Side-chain edits at the interface of a minibinder and a 2'-5' RNA ligase

The binder covered a surface formed by two helical stretches and their adjoining loops on a 2'-5' RNA ligase from the Microgenomates group. Phenylalanine, leucine and isoleucine side chains lay there among polar and charged residues. The binding effects described here are predictions from computed structures, and none of the binders was made or tested.

Target sequence: MRLNLVLLPNREFTQNIFNLRKQIIDTKLGNVDPRGNVLPHATILYFEEDITKEKMDKLSQFLNNLQLKQPITLDIENITNWEHRVVAVFNISPLVSLKENIELIVSGAGLKFNTEYKKTYGDTIGDHMKLVRQVLPEKTNEVISIFQNQLPKKVSFERIALVNYDTEEKDIRWEMKLPEKKLLT

Starting minibinder, 69 residues: SEMFRIIKEFIQDMSDLEYASPEDRREFKRRFAELFKVYNSGSSPEEFYRLAEEFKKVVREIRERARRR

Co-folded model of the target and the binder:
């Protein structure tokens, strides 16, 4: 299986994104996107190999032992255009420790992965989220303005998940709930 | 297996790295990678347990230093 490890925002944020994607199509600001059901997400890493069920089950058991003590919340620093896509760009400072711990686990499990978005958007884990695709080039600024006016300035992540690269709810192979508030113990 | 359980316990200990110095985080990572490499090779359970005991001492020291900061 080709898998990605992703952060998934809370359900309210996710529904808001789906509603805004529908608005963009309905008001003719973009084309219908065959991948319009892709969950909004921030990618932690891409596996460079097909992962067997046995390796996935072992990796999942290791990942279940991460003890996160505080919520993962990222600031949206910018909403911008990347080709036919509009994306949120994050301040990733809260992710650095998590990224390092996950890389140790994945490397230790003998799995090959990539944390860079080769040739496209930068070399940094979790630095963006695709909000919508297939935006008409001449409507890009209008779409950016819609997201700027409708999205919160911060995104809270509800789940970490191993997903197939299609990244729909049915493509989740493993998930773990993230803390909703800081844990004191 | 016992070795698998020990790896999972060190993963749980990663939560203590939030308050650790940069030097202590680097030492934890170095020792974790070394232990995991021996685990995956399957070559020596005795070497695994030796490294794990040494690493447990390191984790205790990291916790103690983090408390004092």
């Amino acid at each position: 299986m080709r898998l990605n490890l992703v952060l998934l925002p809370n359900r309210e944020f996710t529904q808001n994104i789906f509603n805004l994607r529908k608005q963009i199509i309905d008001t003719k600001l973009g084309n219908v996107d065959p991948r319009g059901n892709v969950l909004p997400h921030a990618t932690i890493l891409y596996f460079e190999e097909d992962i067997t069920k046995e390796k996935m089950d072992k990796l999942s058991q290791f990942l279940n032992n991460l003890q996160l003590k505080q919520p993962i919340t990222l600031d949206i620093e910018n909403i911008t255009n990347w080709e036919h896509r509009v994306v949120a760009v994050f301040n990733i400072s809260p992710l650095v420790s998590l990224k390092e711990n996950i890389e140790l686990i994945v490397s230790g499990a003998g799995l090959k992965f990539n944390t860079e978005y080769k040739k496209t958007y930068g070399d940094t884990i979790g630095d963006h989220m695709k909000l919508v695709r297939q935006v008409l080039p001449e409507k890009t600024n209008e779409v950016i303005s819609i997201f700027q006016n409708q999205l919160p300035k911060k995104v809270s992540f509800e789940r970490i998940a191993l997903v197939n690269y299609d990244t729909e709810e049915k493509d989740i192979r493993w998930e773990m709930k993230l803390p909703e508030k800081k844990l004191l113990t | 297996s016992e070795m698998f359980r020990i790896i999972k316990e060190f993963i749980q200990d990663m939560s203590d790295l939030e308050y650790a110095s940069p030097e202590d985080r680097r030492e934890f990572k170095r020792r974790f990678a070394e232990l995991f490499k021996v685990y995956n090779s399957g070559s020596s359970p005795e070497e695994f347990y030796r490294l794990a005991e040494e690493f447990k001492k390191v984790v205790r020291e990291i916790r103690e230093r983090a408390r004092r900061r």

In the starting model, F4, I7, K8 and I11 on the binder's first helix gathered around target F62, while binder Q12 hydrogen-bonded to target N65 and binder M14 lay against target N101, L104 and I105. On the second helix, K29 and F32 met target L104, F36 spanned target F62, G108 and A109, and N40 hydrogen-bonded to the backbone of target G108. Each trial edited the best design so far, called the parent, and was compared with it. All edits refer to binder residues.

1. A33->L was computed to be strongly favorable. Alanine at this second-helix position had made no stable contact, whereas leucine reached target L104 and S107. Binder F28 also came against target L104, and binder K29 stopped packing against target E100 while keeping its salt bridge. The larger nonpolar side chain probably helped bury the target's leucine. This design became the parent.

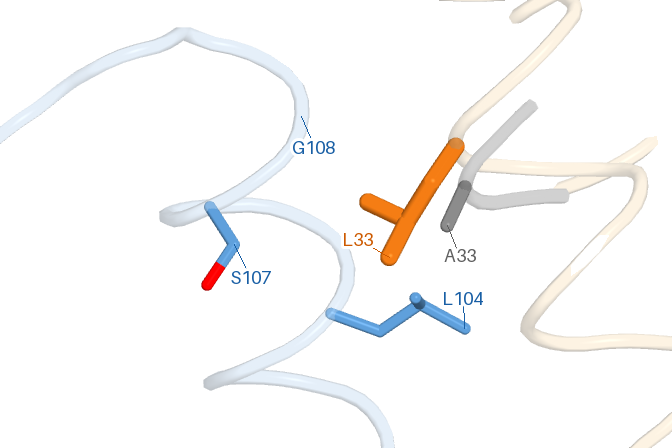
A33->L is shown near target L104, S107 and G108, with the old side chain in gray, the new one in orange and target residues in blue. Dashes in these pictures mark polar contacts in a single prediction; the text goes by what most predictions agree on, which may be fewer bonds.

2. S15->E + F36->Y was predicted to be severely damaging, and the parent was kept. S15 on the first helix had touched target Q67, and F36 had rested on target F62, G108 and A109. The variant could not be placed reliably on the target. A new charge near the loop or a hydroxyl in a nonpolar contact might have been responsible, but the two were not separated.

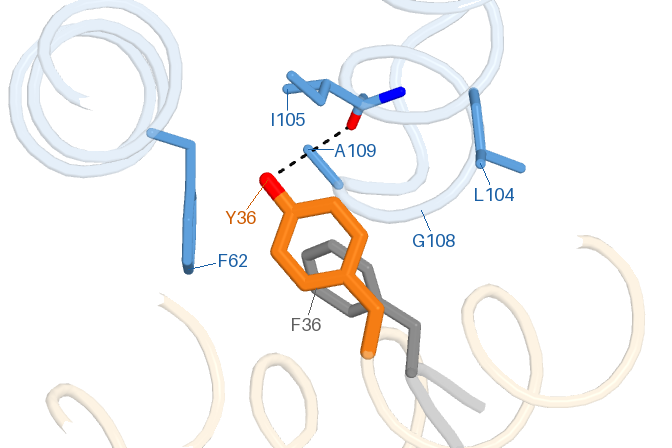
F36->Y is shown with target F62, L104, I105, G108 and A109.

3. F32->M was computed to be highly unfavorable and was discarded. The phenylalanine had leaned on target L104, but methionine found no lasting partner. Binder F28, L33 and K8 also lost contact with target L104, S107 and F62, respectively. The rigid ring may therefore have supported the surrounding packing in a way that a flexible chain could not.

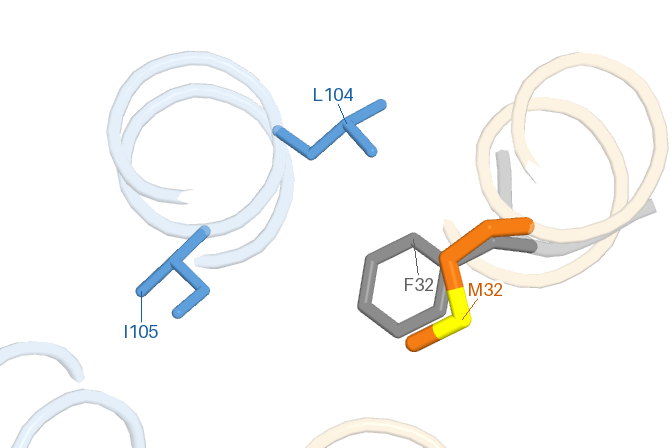
F32->M is shown beside target L104 and I105.

4. The pair F36->M + E61->G was predicted to be advantageous. Methionine kept the ring's contacts with target F62 and G108 but not A109, and binder K8 lost contact with target F62. Binder position 61, on the third helix, had no stable target contact before or after. The contacts did not explain the gain, and neither edit could be credited alone. Both were carried forward.

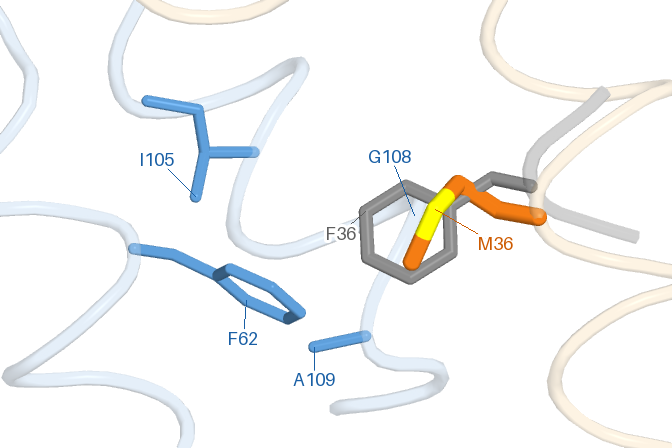
F36->M is shown with target F62, I105, G108 and A109.

5. Together, K8->Y + Q12->A were computed to be unfavorable. On the first helix, tyrosine stayed against target N65 and added a backbone hydrogen bond with it. Alanine still touched target Q67 but gave up the glutamine's hydrogen bond and packing with N65, and binder F4 lost target K58. Removal of the glutamine amide was a plausible cost, though it was not isolated. The parent was unchanged.

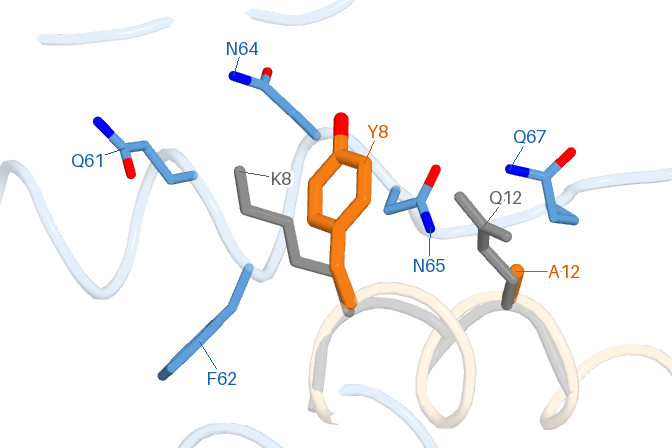
K8->Y + Q12->A is shown with target Q61, F62, N64, N65 and Q67.

6. I11->V + M36->I was predicted to be very damaging, so neither edit was kept. Valine met the same target residues as I11, namely F62, N65, L66 and I105, with less nonpolar bulk. I36 touched target G108 but no longer F62. Binder K8 regained target F62, but the salt bridge from binder K29 to target E100 and the contact of binder L33 with target S107 disappeared. Looser packing at either edited site could have accounted for the result.

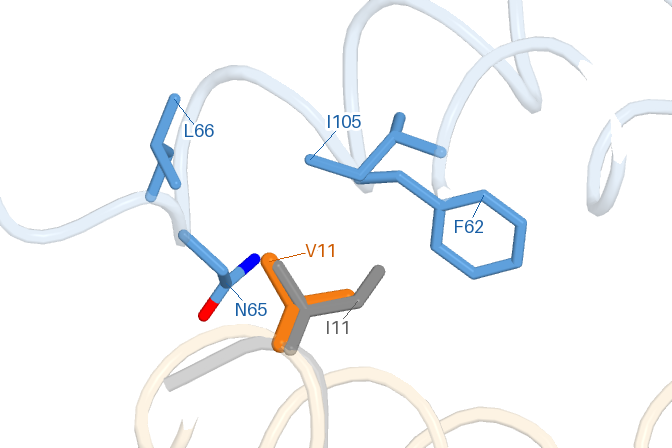
I11->V is shown among target F62, N65, L66 and I105.

7. F4->A + K8->Y was computed to be favorable and gave the new parent. Alanine relinquished the phenylalanine's contacts with target K58, Q61 and F62. Tyrosine, one helical turn along, covered target Q61, F62 and N65, where lysine had reached only N65. One ring appeared to take over much of the other's surface. Because K8->Y was also present in trial 5, the different outcomes pointed to the accompanying edits.

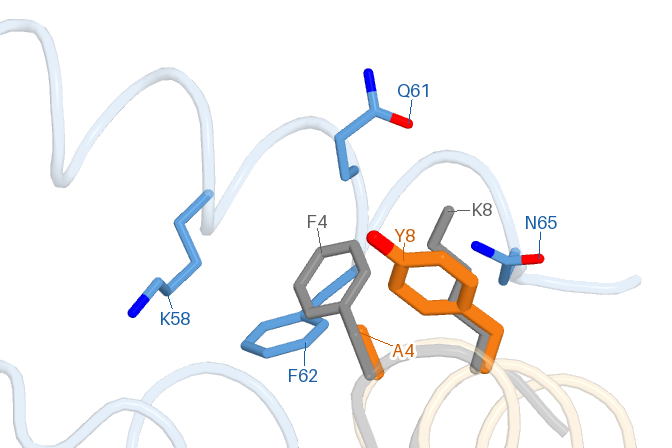
F4->A + K8->Y is shown with target K58, Q61, F62 and N65.

8. The combination L33->R + M36->F was predicted to be damaging and was not adopted. Arginine kept target L104 but lost S107, while the restored phenylalanine added target A109 to F62 and G108. Binder Y8 gained a hydrogen bond to target Q61, and binder S15 reached target K69, but these additions did not compensate. A charge beside the target's leucine may have been costly, as may the reversal of an edit from trial 4.

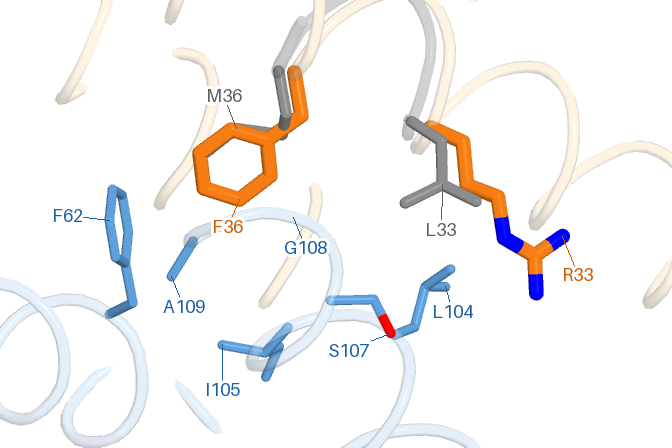
L33->R + M36->F is shown with target F62, L104, I105, S107, G108 and A109.

9. I7->V was predicted to be tolerated, with essentially no change. Valine touched target F62 as isoleucine had, and binder Y39 also came into contact with that ring. A slightly smaller aliphatic side chain thus seemed sufficient at this first-helix position. With no clear gain, the parent retained I7.

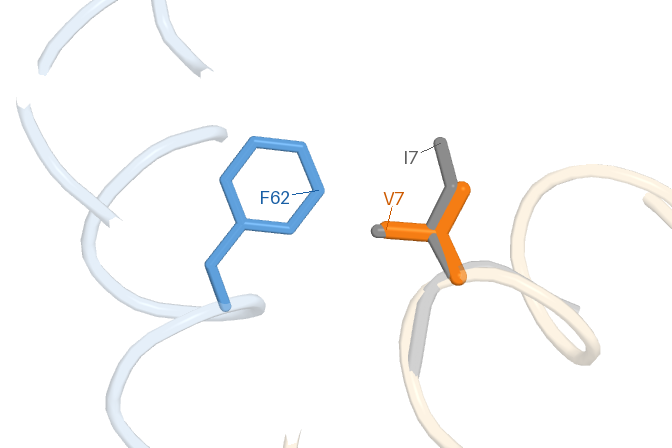
I7->V is shown next to target F62.

10. Y8->L + M36->N was computed to be strongly unfavorable. Leucine preserved the tyrosine's contacts with target Q61, F62 and N65, whereas asparagine kept target G108 and lost F62. Binder N40 gained a hydrogen bond to target K58. As in trial 6, a large setback coincided with position 36 leaving the target's ring, which suggested that the short polar side chain was a poor fit, although Y8->L may have contributed. The parent stood.

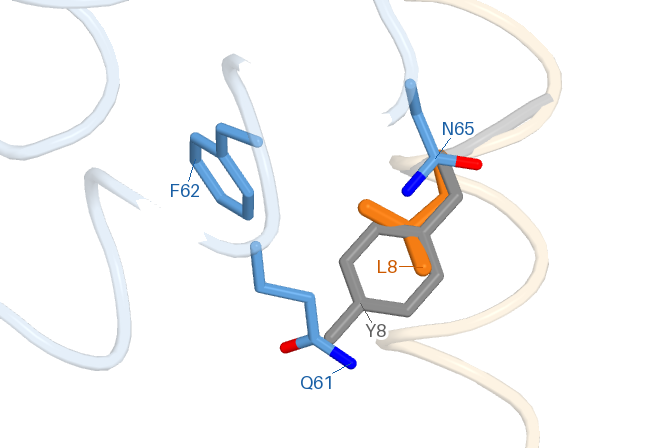
Y8->L is shown with target Q61, F62 and N65.

11. On its own, I7->Y was predicted to be severely damaging, and it was rejected. Isoleucine had sat against target F62, and the tyrosine variant yielded no dependable binding arrangement. Since valine had been tolerated, the likeliest reading was that this space could not accommodate a bulky ring bearing a hydroxyl.

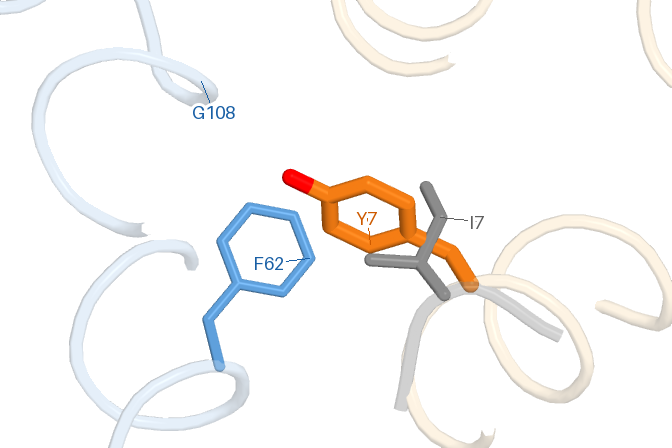
I7->Y is overlaid on the parent's pose, with target F62 and G108.

12. F32->L + N40->D was computed to be unfavorable. Leucine still touched target L104, while aspartate exchanged the hydrogen bond to the target G108 backbone for a salt bridge with target K58. Binder S15 gained a hydrogen bond to the target Q67 backbone, binder D16 formed a salt bridge with target K69, and binder M36 reached target I105. However, binder M14, F28 and L33 all came away from target L104. The new polar pairings apparently did not repay that loss of nonpolar burial. Neither edit was retained.

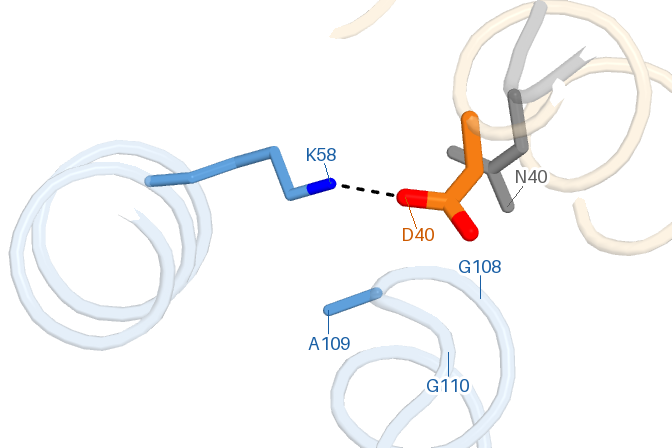
N40->D is shown with target K58, G108, A109 and G110.

13. M14->I + F32->D was predicted to be highly damaging, leaving the parent in place. M14 had stretched across target N101, L104 and I105, and F32 had adjoined L104. The modelled complex was too uncertain for new contacts to be assigned. A carboxylate beside the target's leucine would be expected to be costly, but the shorter, branched isoleucine could also have disturbed the fit.

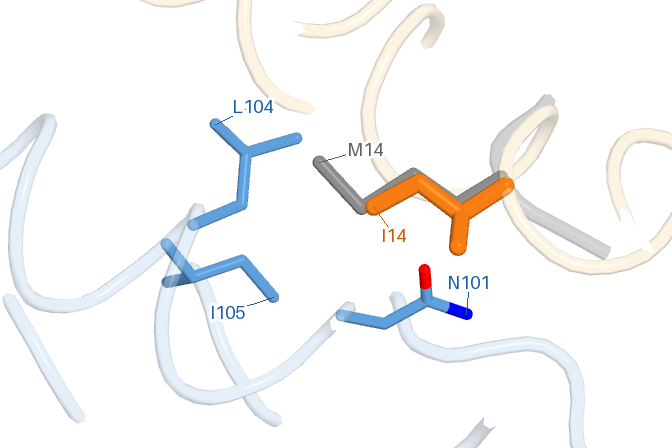
M14->I is superimposed on the parent's pose, with target N101, L104 and I105.

14. The single edit F28->S was computed to be very unfavorable and was dropped. This second-helix phenylalanine had contacted target L104 since trial 1, and with serine the binder had no well-defined position on the target. A small polar residue presumably could not replace the ring in covering the leucine, or possibly in supporting the binder's own fold.

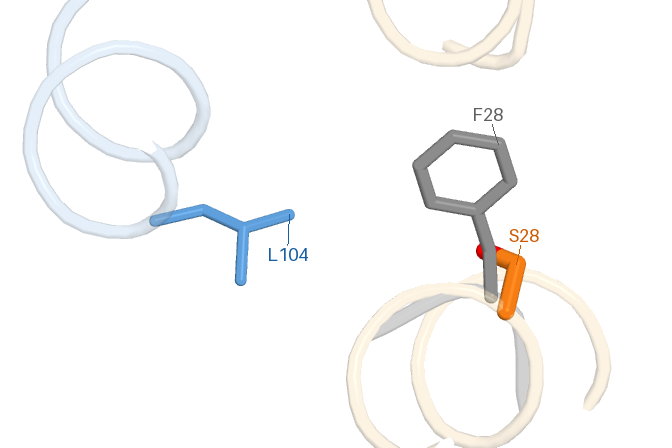
F28->S is laid onto the parent's pose beside target L104.

15. I11->M + K29->R was predicted to be strongly damaging. Methionine kept target F62, N65 and I105 but lost L66, while arginine touched target L104 as lysine had. Binder Y8 lost target Q61, and binder Q12 lost both its hydrogen bond and its packing with target N65, although binder N40 gained a hydrogen bond to target K58. The clustering of losses on the first helix suggested a shape mismatch at position 11, without excluding an effect of K29->R. The parent was kept.

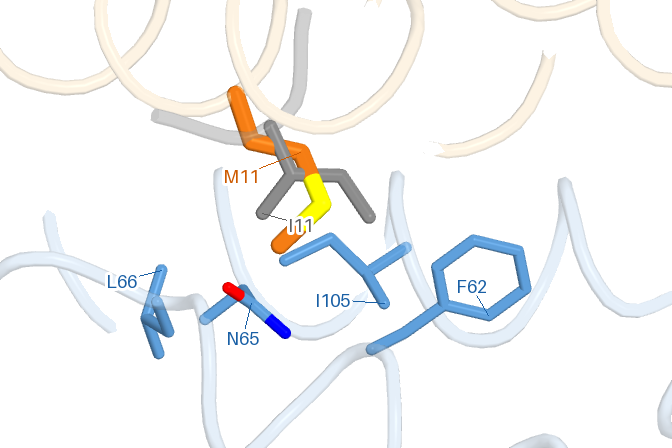
I11->M is shown among target F62, N65, L66 and I105.

The best design came from trial 7 and carried F4->A + K8->Y + A33->L + F36->M + E61->G. It was computed to be far more favorable than the starting design, and its interface was modelled with confidence.

Final sequence: SEMARIIYEFIQDMSDLEYASPEDRREFKRRFLELMKVYNSGSSPEEFYRLAEEFKKVVRGIRERARRR

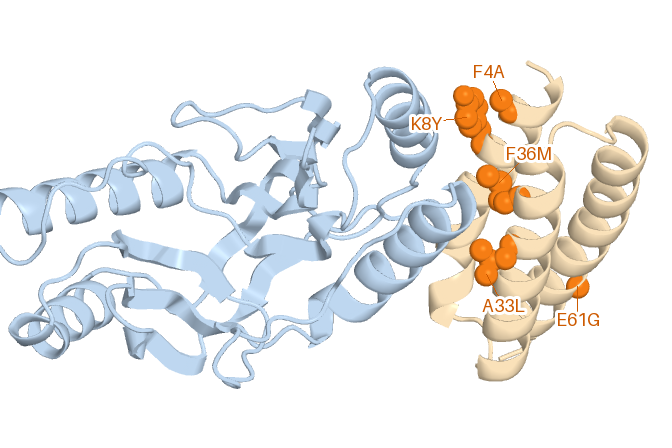
The whole final complex is shown with the target in pale blue, the binder in pale orange and the side chains that differ from the start as orange spheres.

Overall, the predictions favored close nonpolar packing around target L104 and F62. At L104, single edits gave the clearest support for leucine at binder position 33 and phenylalanine at 28 and 32, with binder M14 and K29 completing the contact. At F62, they favored a compact aliphatic residue, isoleucine or valine, at binder position 7. Paired edits pointed less decisively to isoleucine at 11, methionine at 36, and tyrosine at 8 together with alanine at 4. The favored design also kept amide hydrogen bonds from binder Q12 to target N65 and from binder N40 to the target G108 backbone.

The predictions argued against tyrosine at binder position 7, serine at 28 and methionine at 32. On paired evidence only, they also disfavored charged residues at 32 or 33 and polar or beta-branched residues at 36. Added hydrogen bonds and salt bridges brought no predicted net benefit when existing packing was lost alongside them.